Interviewer: The target is a leucine-rich repeat family protein from Rickettsia amblyommatis: MEILDLACNNLGVEGVQLLSNLLEHNETLTSINLAYNGIGIEGMDLLSKALRHNKVLSEINLNNNNIGYEGVSLLIKGLKANSTLDYIKLEYKLLWSSDTSMVSSK

The starting antibody Fv, numbered sequentially along each chain, is: VH: EVQLVESGGGLIQPGGSLRLSCAASGLTLSNYAMHWVRQAPGKGLEWVSVLFWPGVAFYADSVKGRFTISRNNSKNTLYLQMNSLRAEDTAIYYCARMYDVRFDSWGQGTLVTVSS VL: DIQMTQSPSSVSASVGDRVTITCRASQGIYSVLAWYQQKPGKAPQLLIYAASTLQSGVPPRFSGSGSGTDFTLTITSLQPEDFASYYCQQAYRILRLTFGGGTKVEIK

A model of the two together, with the target as the first chain:
């Protein structure tokens, strides 16, 4: 199976640690969905470190995980060491912008 | 309104260096991923570099090791330092803001000509 | 890198004509594709994003379609201001953005 869907599983930091160990040794998964799992900043730090070693995963869904701008910053820094991850689904304005005025202008 | 104004282009010999500037108004540069995109005369568009809002930079293979993207937050200005210039770097250079995976704001460009 | 192949490279057309431009990605990019218009001597301007969503202020004679690898930009009734070059651009690979080679729409 090259796709793993774990959305809405309340993984938390402990679940993310286990998943990070899987990703470090992953030779088969090309796509993973982690939406709605409460990953947070600490979980994002673990994931970004694991992605440095992963050479197979090309797509990841991180929507709605309370990672905030700090978590996105950790992700972007991790991408310096990862050449295989192509598609990252998350709130794209967070990836490209930290300007909250565009969100709250209404 | 967002306004991006490039400057610093000119004529330079191969092996030379230039620094391009992109002065921004109507946005705070450090809140956005800012890009350089170039266009050789009569040719198409080529992505060159990005500086993400946390200060992390990435480059196209054709310029990696020769070009450096940076910004000065107090001047609200983006830079492209271009070293070891080659004839194939001849182009109009645009700075552009990416929003939600699209370039929604562009400067008018500055011409760099690399020629003996 | 993801190669974006546009066709045709140029087209001669008259005011009122229907013009169709295609863009093919070398791999699947879902619908993470934008179209730009560039008039001579000017910077590009965004027309369409997410393959089919018109940017604010773009006339409804422009439309985009497609997903996966094959995408189309259509102008249903060409106007004098539409004579320009058009470029597609993928952002599926967020650190390696690429553009199509362009299509020049010229007056017949």
């Amino acid at each position: 199976m090259e796709i793993l869907d774990l959305a809405c599983n309340n993984l938390g930091v402990e679940g993310v640690q286990l998943l990070s160990n899987l990703l470090e040794h992953n030779e088969t998964l090309t796509s993973i969905n982690l939406a709605y799992n409460g990953i947070g900043i600490e979980g994002m730090d673990l994931l970004s470190k694991a992605l440095r070693h992963n050479k197979v995963l090309s797509e990841i869904n991180l929507n709605n995980n309370n990672i905030g701008y700090e978590g996105v910053s950790l992700l972007i820094k991790g991408l310096k060491a990862n050449s295989t991850l192509d598609y990252i689904k998350l709130e794209y304005k967070l990836l490209w912008s930290s300007d909250t005025s565009m969100v709250s202008s209404k | 309104e967002v306004q991006l104004v490039e400057s610093g282009g000119g004529l330079i010999q191969p092996g030379g260096s230039l620094r391009l500037s992109c002065a921004a108004s109507g946005l705070t540069l450090s809140n956005y991923a800012m890009h350089w995109v170039r266009q050789a005369p009569g040719k198409g568009l080529e992505w060159v570099s990005v500086l993400f809002w946390p200060g992390v930079a990435f480059y196209a293979d054709s310029v990696k090791g020769r070009f450096t993207i940076s910004r000065n937050n107090s001047k609200n200005t983006l830079y492209l330092q271009m070293n070891s210039l080659r004839a194939e770097d001849t182009a109009i250079y645009y700075c552009a803001r990416m929003y939600d995976v699209r370039f929604d704001s562009w400067g008018q460009g500055t011409l760099v000509t690399v020629s003996s | 890198d993801i190669q974006m192949t546009q066709s045709p490279s140029s087209v001669s057309a008259s005011v009122g004509d229907r013009v169709t431009i295609t863009c093919r990605a070398s791999q699947g990019i879902y619908s993470v594709l934008a179209w730009y218009q560039q008039k001579p001597g000017k910077a590009p301007q965004l027309l369409i994003y997410a393959a089919s969503t018109l940017q604010s202020g773009v006339p409804p004679r422009f439309s985009g379609s497609g997903s996966g690898t094959d995408f189309t930009l259509t102008i249903t009734s060409l106007q004098p201001e539409d004579f320009a070059s058009y470029y597609c651009q993928q952002a599926y690979r967020i650190l390696r953005l690429t553009f199509g080679g362009g299509t020049k729409v010229e007056i017949k």

Designer: Every structure and binding outcome here is a prediction, and nothing is measured.

Interviewer: Does a design with heavy-chain W to L at position 53 and V to I at 101, plus light-chain Y to S at 30, show enhanced affinity over the starting baseline?

Designer: No, predicted affinity is greatly diminished, with no reliable pose. Heavy-chain W53 originally touches five target residues and hydrogen-bonds to the backbone of target L94 and L95. Leucine's side chain cannot make those bonds, though the other substitutions may contribute.

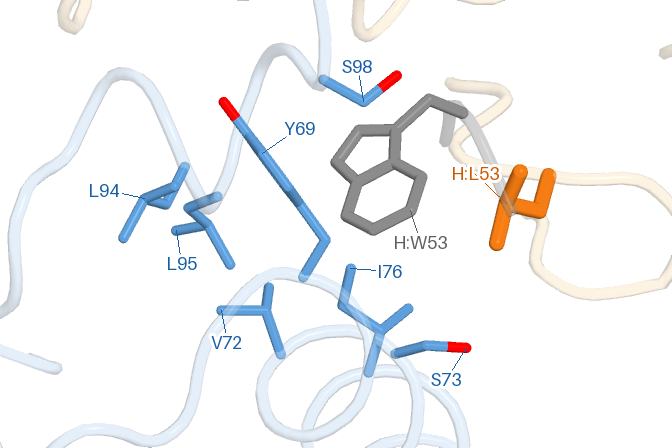
Heavy-chain W to L at position 53, overlaid on the baseline pose near target Y69, L94 and L95 (old side chain gray, new orange, target blue). Only one of the repeated predictions is pictured each time, with dashes for its possible hydrogen bonds; the discussion ignores those that don't recur across predictions.

Interviewer: With heavy-chain Y to L at position 32 and F to V at 58, plus light-chain R to K at 93, is binding less or more avid?

Designer: Far less avid, as modelled. Leucine loses the hydrogen bond to target D99, valine no longer reaches target L79 and K80, and lysine touches target D86 without the salt bridge.

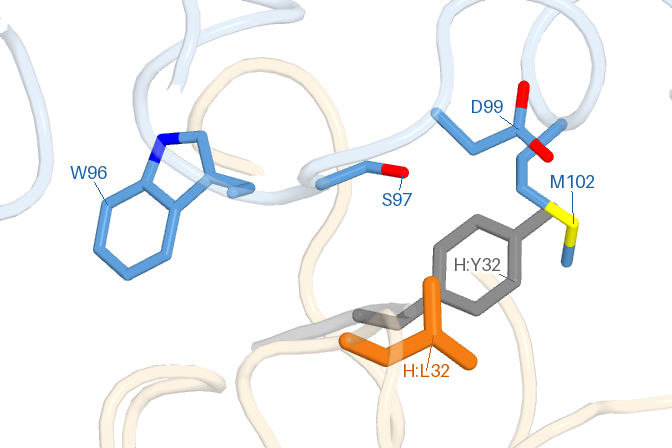
Heavy-chain Y to L at position 32, near target S97, D99 and M102.

Interviewer: I need something at least as good as the baseline. Do heavy-chain S to D at position 30 and R to K at 97, plus light-chain Y to F at 92, clear that bar?

Designer: No, the prediction falls far short. Phenylalanine lacks the hydroxyl that bonds to target E59, and heavy-chain W53 loses its bonds to the target backbone. Both substituted heavy-chain positions have little contact to lose.

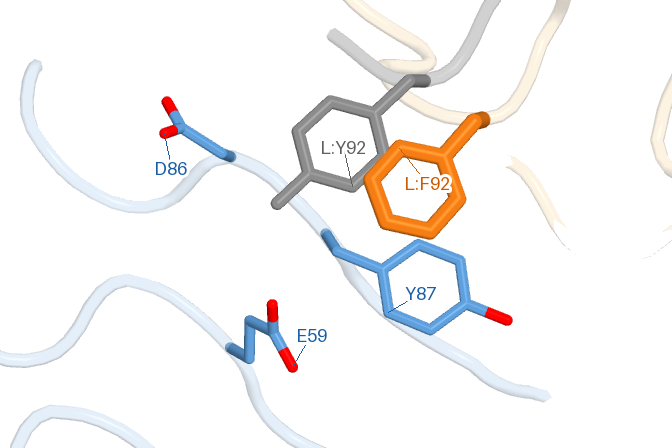
Light-chain Y to F at position 92, near target E59, D86 and Y87.

Interviewer: What do heavy-chain M to L at position 98, Y to I at 99 and D to I at 100 do to the complex's strength?

Designer: They weaken it greatly in the prediction, leaving the pose uncertain. Heavy-chain M98 and Y99 originally rest against target W96 and M102 respectively; branched replacements may fit poorly.

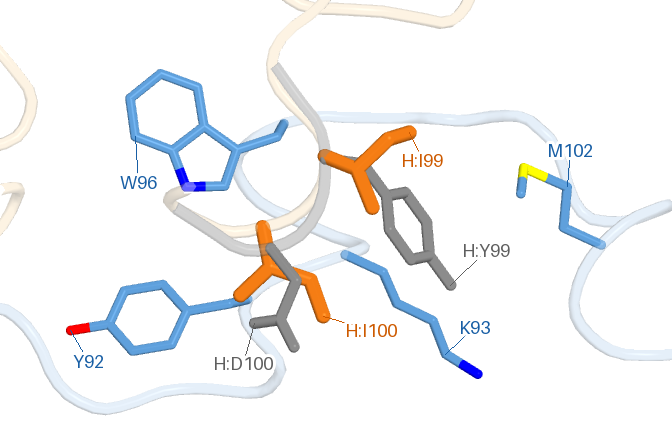
Heavy-chain Y to I at position 99 and D to I at 100, overlaid on the baseline pose near target W96 and M102.

Interviewer: Is affinity enhanced by heavy-chain F to L at position 52, plus light-chain Y to N at 30 and Y to R at 92?

Designer: No, computed affinity drops sharply, without a dependable pose. Three aromatic rings disappear together: the phenylalanine against target I76 and W96, and both tyrosines that engage target E59 and Y87.

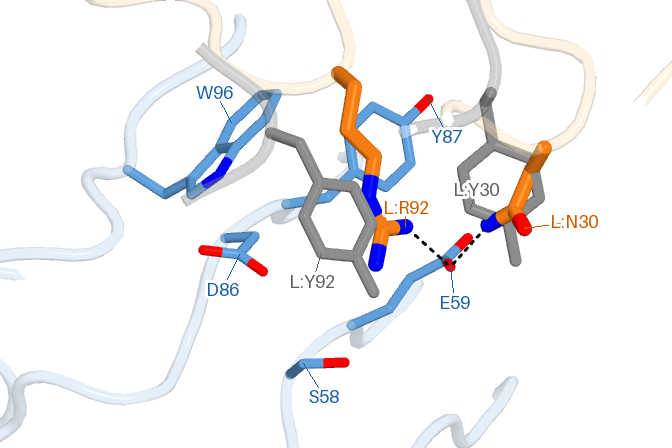
Light-chain Y to R at position 92 and Y to N at 30, near target E59 and Y87.

Interviewer: Is binding less or more avid with heavy-chain Y to F at position 32 and F to L at 58, plus light-chain Y to F at 30?

Designer: Much less avid, by prediction. The tyrosines' hydrogen bonds to target D99 and E59 vanish, suggesting rings alone are insufficient, and leucine only grazes target L79.

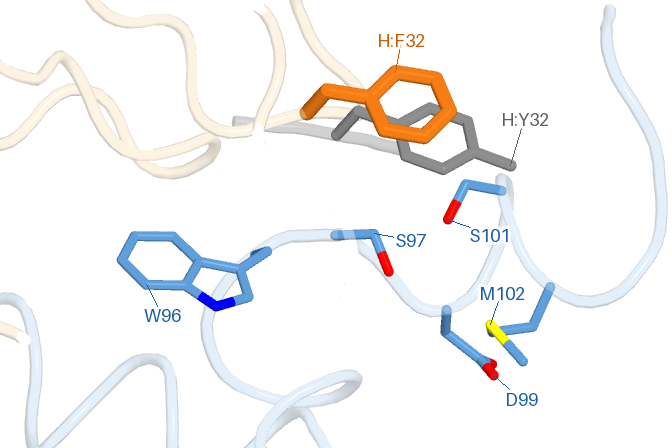
Heavy-chain Y to F at position 32, near target S97, D99 and S101.

Interviewer: Do heavy-chain W to L at position 53 and P to T at 54, plus light-chain Q to A at 27, at least match the baseline?

Designer: No, the prediction falls far short and gives no trustworthy placement. The original tryptophan and proline cover the target helix from Y69 to I76. The glutamine has no lasting contact, making it the less likely cause.

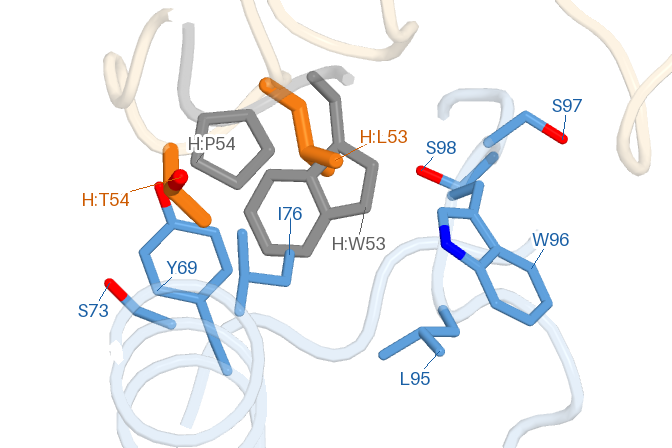
Heavy-chain W to L at position 53 and P to T at 54, near target Y69, S73 and I76.

Interviewer: How do heavy-chain N to G at position 31 and D to E at 100, plus light-chain L to A at 95, affect the complex?

Designer: They greatly weaken the modelled complex, and its pose is unresolved. Heavy-chain N31 originally hydrogen-bonds to target S97 and S98, while the other two residues hardly engage. Glycine may make that loop too flexible.

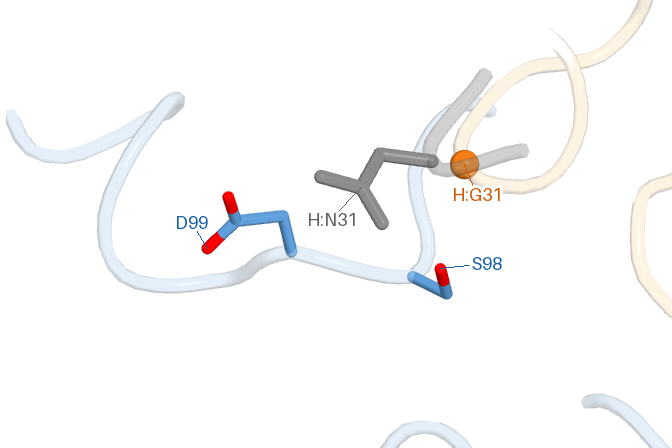
Heavy-chain N to G at position 31, near target S98 and D99.

Interviewer: Does affinity rise with heavy-chain D to N at position 100, plus light-chain Y to W at 30 and I to V at 94?

Designer: No, expected affinity is much diminished. Light-chain I94 normally nestles against target I88, L95 and W96. Valine may underfill that space, but there is no reliable pose to check.

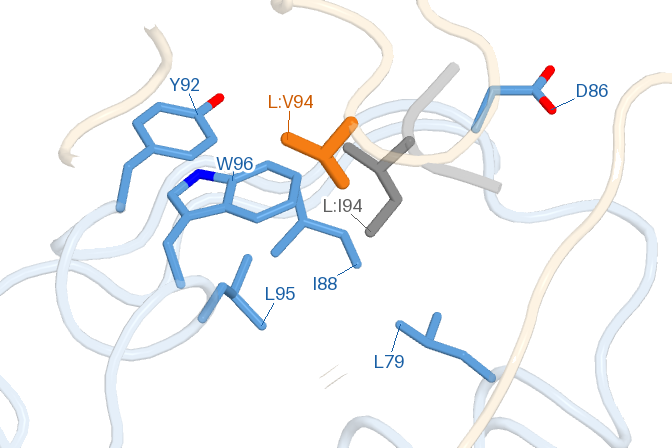
Light-chain I to V at position 94, near target I88, L95 and W96.

Interviewer: Does a design with heavy-chain R to L at position 97, plus light-chain Y to F at 92 and L to R at 95, bind less or more avidly?

Designer: More avidly, by prediction, and it becomes the baseline. Where leucine only brushes target L79, light-chain R95 hydrogen-bonds to the backbones of target L79, N82 and L85, and to that asparagine's side chain. Arginine's reach and multiple donors plausibly outweigh phenylalanine's lost bond to target E59.

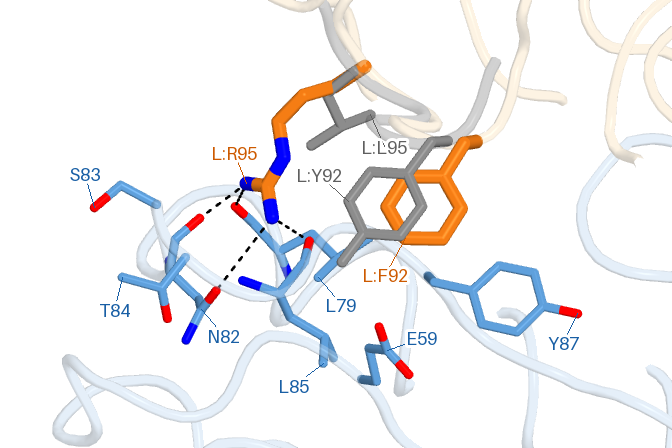
Light-chain L to R at position 95 and Y to F at 92, near target E59, L79, N82 and L85.

Interviewer: Do heavy-chain G to D at position 26 and S to P at 105, plus light-chain F to Y at 92, clear that new bar?

Designer: Yes, the prediction surpasses it, and all three join the baseline. The restored tyrosine regains its hydrogen bond to target E59. Neither heavy-chain position holds a target contact, so any contribution from them is unexplained.

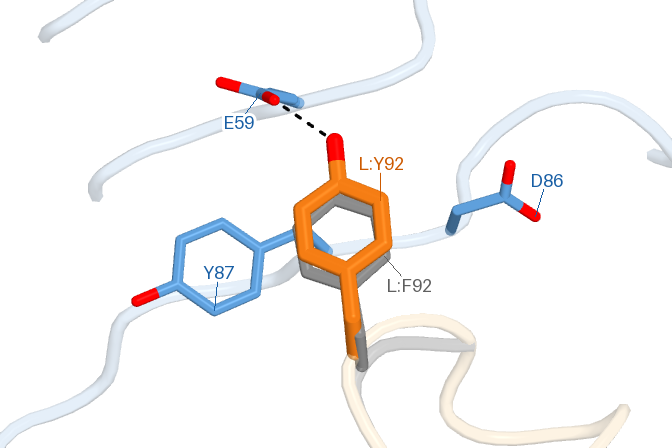
Light-chain F to Y at position 92, near target E59 and Y87.

Interviewer: What do light-chain Y to N at position 30, I to V at 94 and R to N at 95 do to binding strength?

Designer: They weaken predicted binding greatly. All three side chains shrink: light-chain N30 loses target E59, valine loses target D86 and I88, and light-chain N95 keeps none of arginine's hydrogen bonds.

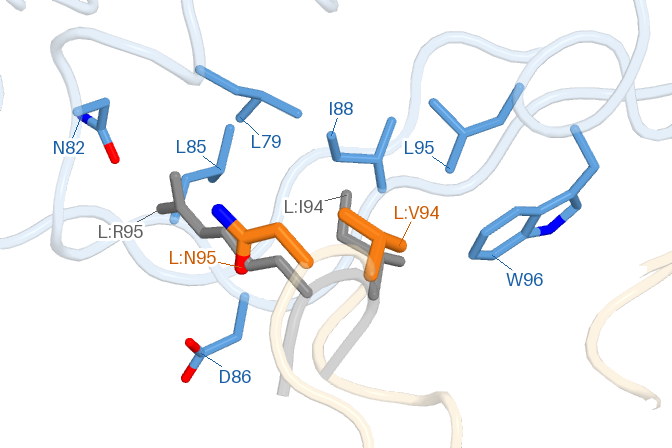
Light-chain I to V at position 94 and R to N at 95, near target N82, D86 and I88.

Interviewer: Do heavy-chain N to S at position 31, Y to W at 32 and Y to L at 99 enhance affinity?

Designer: No, computed affinity is comparable, so the baseline stays. Serine preserves the backbone bonds to target S97 and S98, and tryptophan covers target S97, D99 and M102. That may compensate for leucine's sparse contact and the lost salt bridge between heavy-chain D100 and target K93.

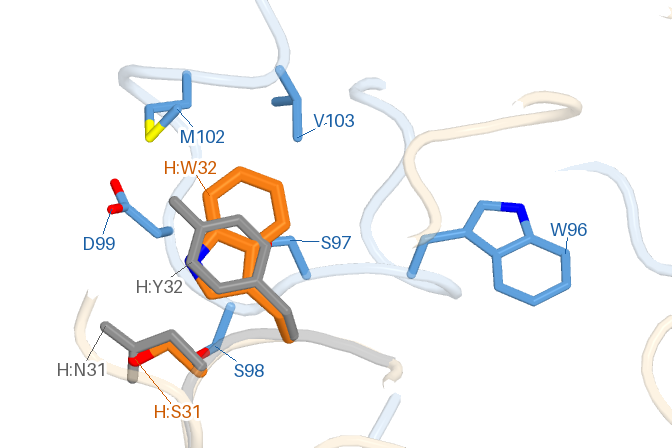
Heavy-chain Y to W at position 32 and N to S at 31, near target S97, S98 and D99.

Interviewer: With heavy-chain L to I at position 97, D to L at 100 and P to F at 105, is binding less or more avid?

Designer: Far less avid, as modelled. Uncharged leucine cannot replace aspartate's salt bridge to target K93. The previous design tolerates losing that bridge, so other changes probably matter, perhaps heavy-chain F52 separating from target W96.

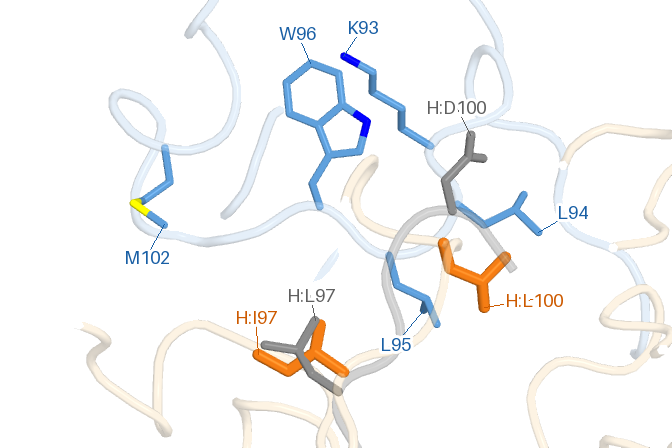
Heavy-chain D to L at position 100 and L to I at 97, near target K93 and M102.

Interviewer: Do heavy-chain W to L at position 53 and P to G at 54, plus light-chain R to L at 95, measure up to the baseline?

Designer: No, the prediction falls far short, with no convincing pose. The likely cost is losing both the rings against target S73 and I76 and arginine's hydrogen-bond network.

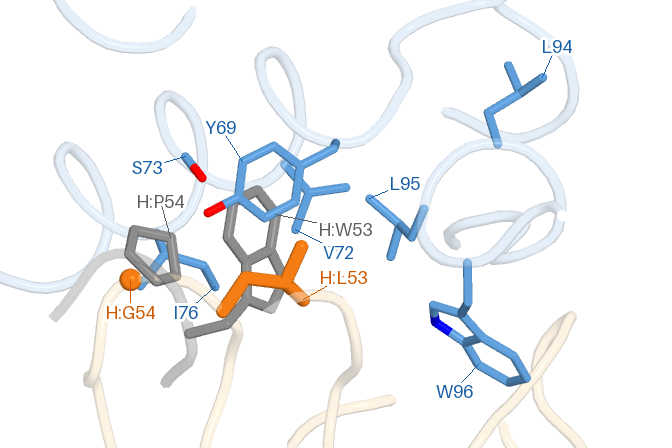
Heavy-chain W to L at position 53 and P to G at 54, near target S73, I76 and W96.

Interviewer: What happens to the complex with heavy-chain Y to H at position 32, A to T at 33 and F to G at 52?

Designer: It is predicted to weaken greatly, and its arrangement is uncertain. Heavy-chain A33 and F52 both lie against target W96, the alanine also pairing backbones with it. Threonine may crowd that spot, while glycine removes a supporting ring.

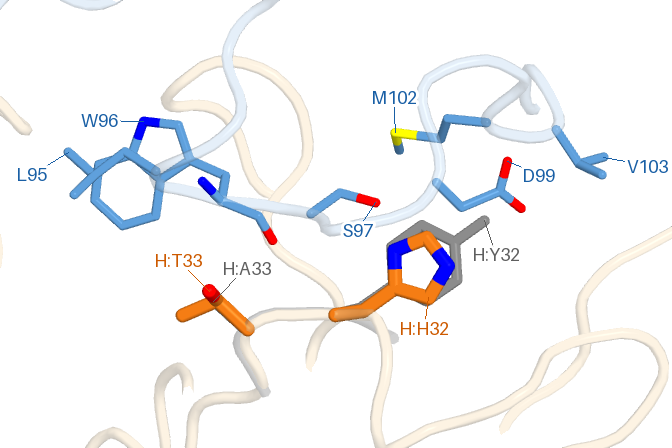
Heavy-chain Y to H at position 32 and A to T at 33, overlaid on the baseline pose near target W96 and D99.

Interviewer: Is affinity enhanced with heavy-chain W to N at position 53 and D to L at 104, plus light-chain R to K at 93?

Designer: No, predicted affinity is diminished. Of tryptophan's broad footprint, asparagine retains only target Y69, and leucine loses the hydrogen bond to target S105. Here lysine keeps the salt bridge to target D86.

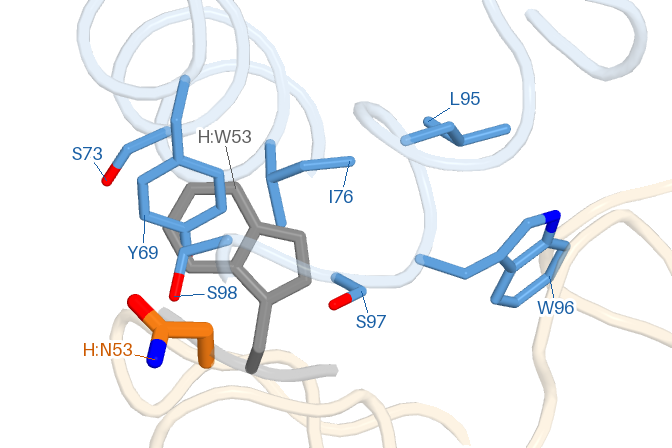
Heavy-chain W to N at position 53, near target Y69, I76 and W96.

Interviewer: Which design comes out best overall?

Designer: The one carrying heavy-chain G to D at position 26, R to L at 97 and S to P at 105, plus light-chain L to R at 95. It ranks far above the start, with a confidently predicted interface: VH: EVQLVESGGGLIQPGGSLRLSCAASDLTLSNYAMHWVRQAPGKGLEWVSVLFWPGVAFYADSVKGRFTISRNNSKNTLYLQMNSLRAEDTAIYYCALMYDVRFDPWGQGTLVTVSS VL: DIQMTQSPSSVSASVGDRVTITCRASQGIYSVLAWYQQKPGKAPQLLIYAASTLQSGVPPRFSGSGSGTDFTLTITSLQPEDFASYYCQQAYRIRRLTFGGGTKVEIK

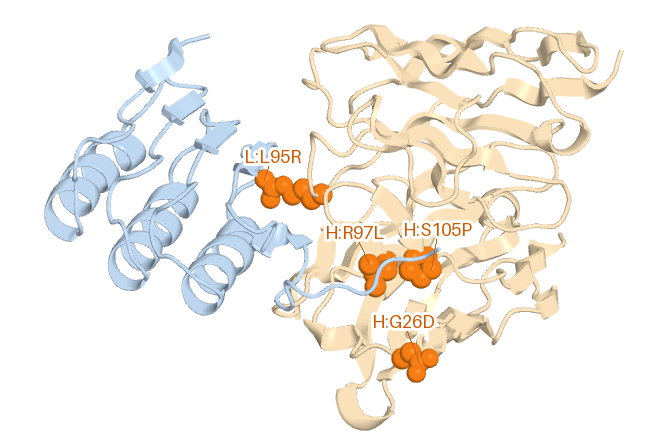
The whole final complex, target pale blue and binder pale orange, with side chains that differ from the start as orange spheres.

Interviewer: What does this target want from a binder?

Designer: Substitutions come in groups, so individual preferences are inferences. The predictions favor enclosing target W96 with small heavy-chain A33, aromatic heavy-chain F52 and W53, and hydrophobic light-chain I94, while heavy-chain P54 and F58 cover the neighboring helix. Heavy-chain position 31 appears to accept asparagine or serine, and 32 tyrosine or tryptophan.

On the light chain, they favor tyrosines at 30 and 92 for target E59 and Y87, a positive charge at 93 for target D86, and arginine at 95 for the backbone around target N82. They disfavor combinations that shrink heavy-chain F52, W53 or F58, strip those light-chain hydroxyls, or shorten light-chain I94 and R95.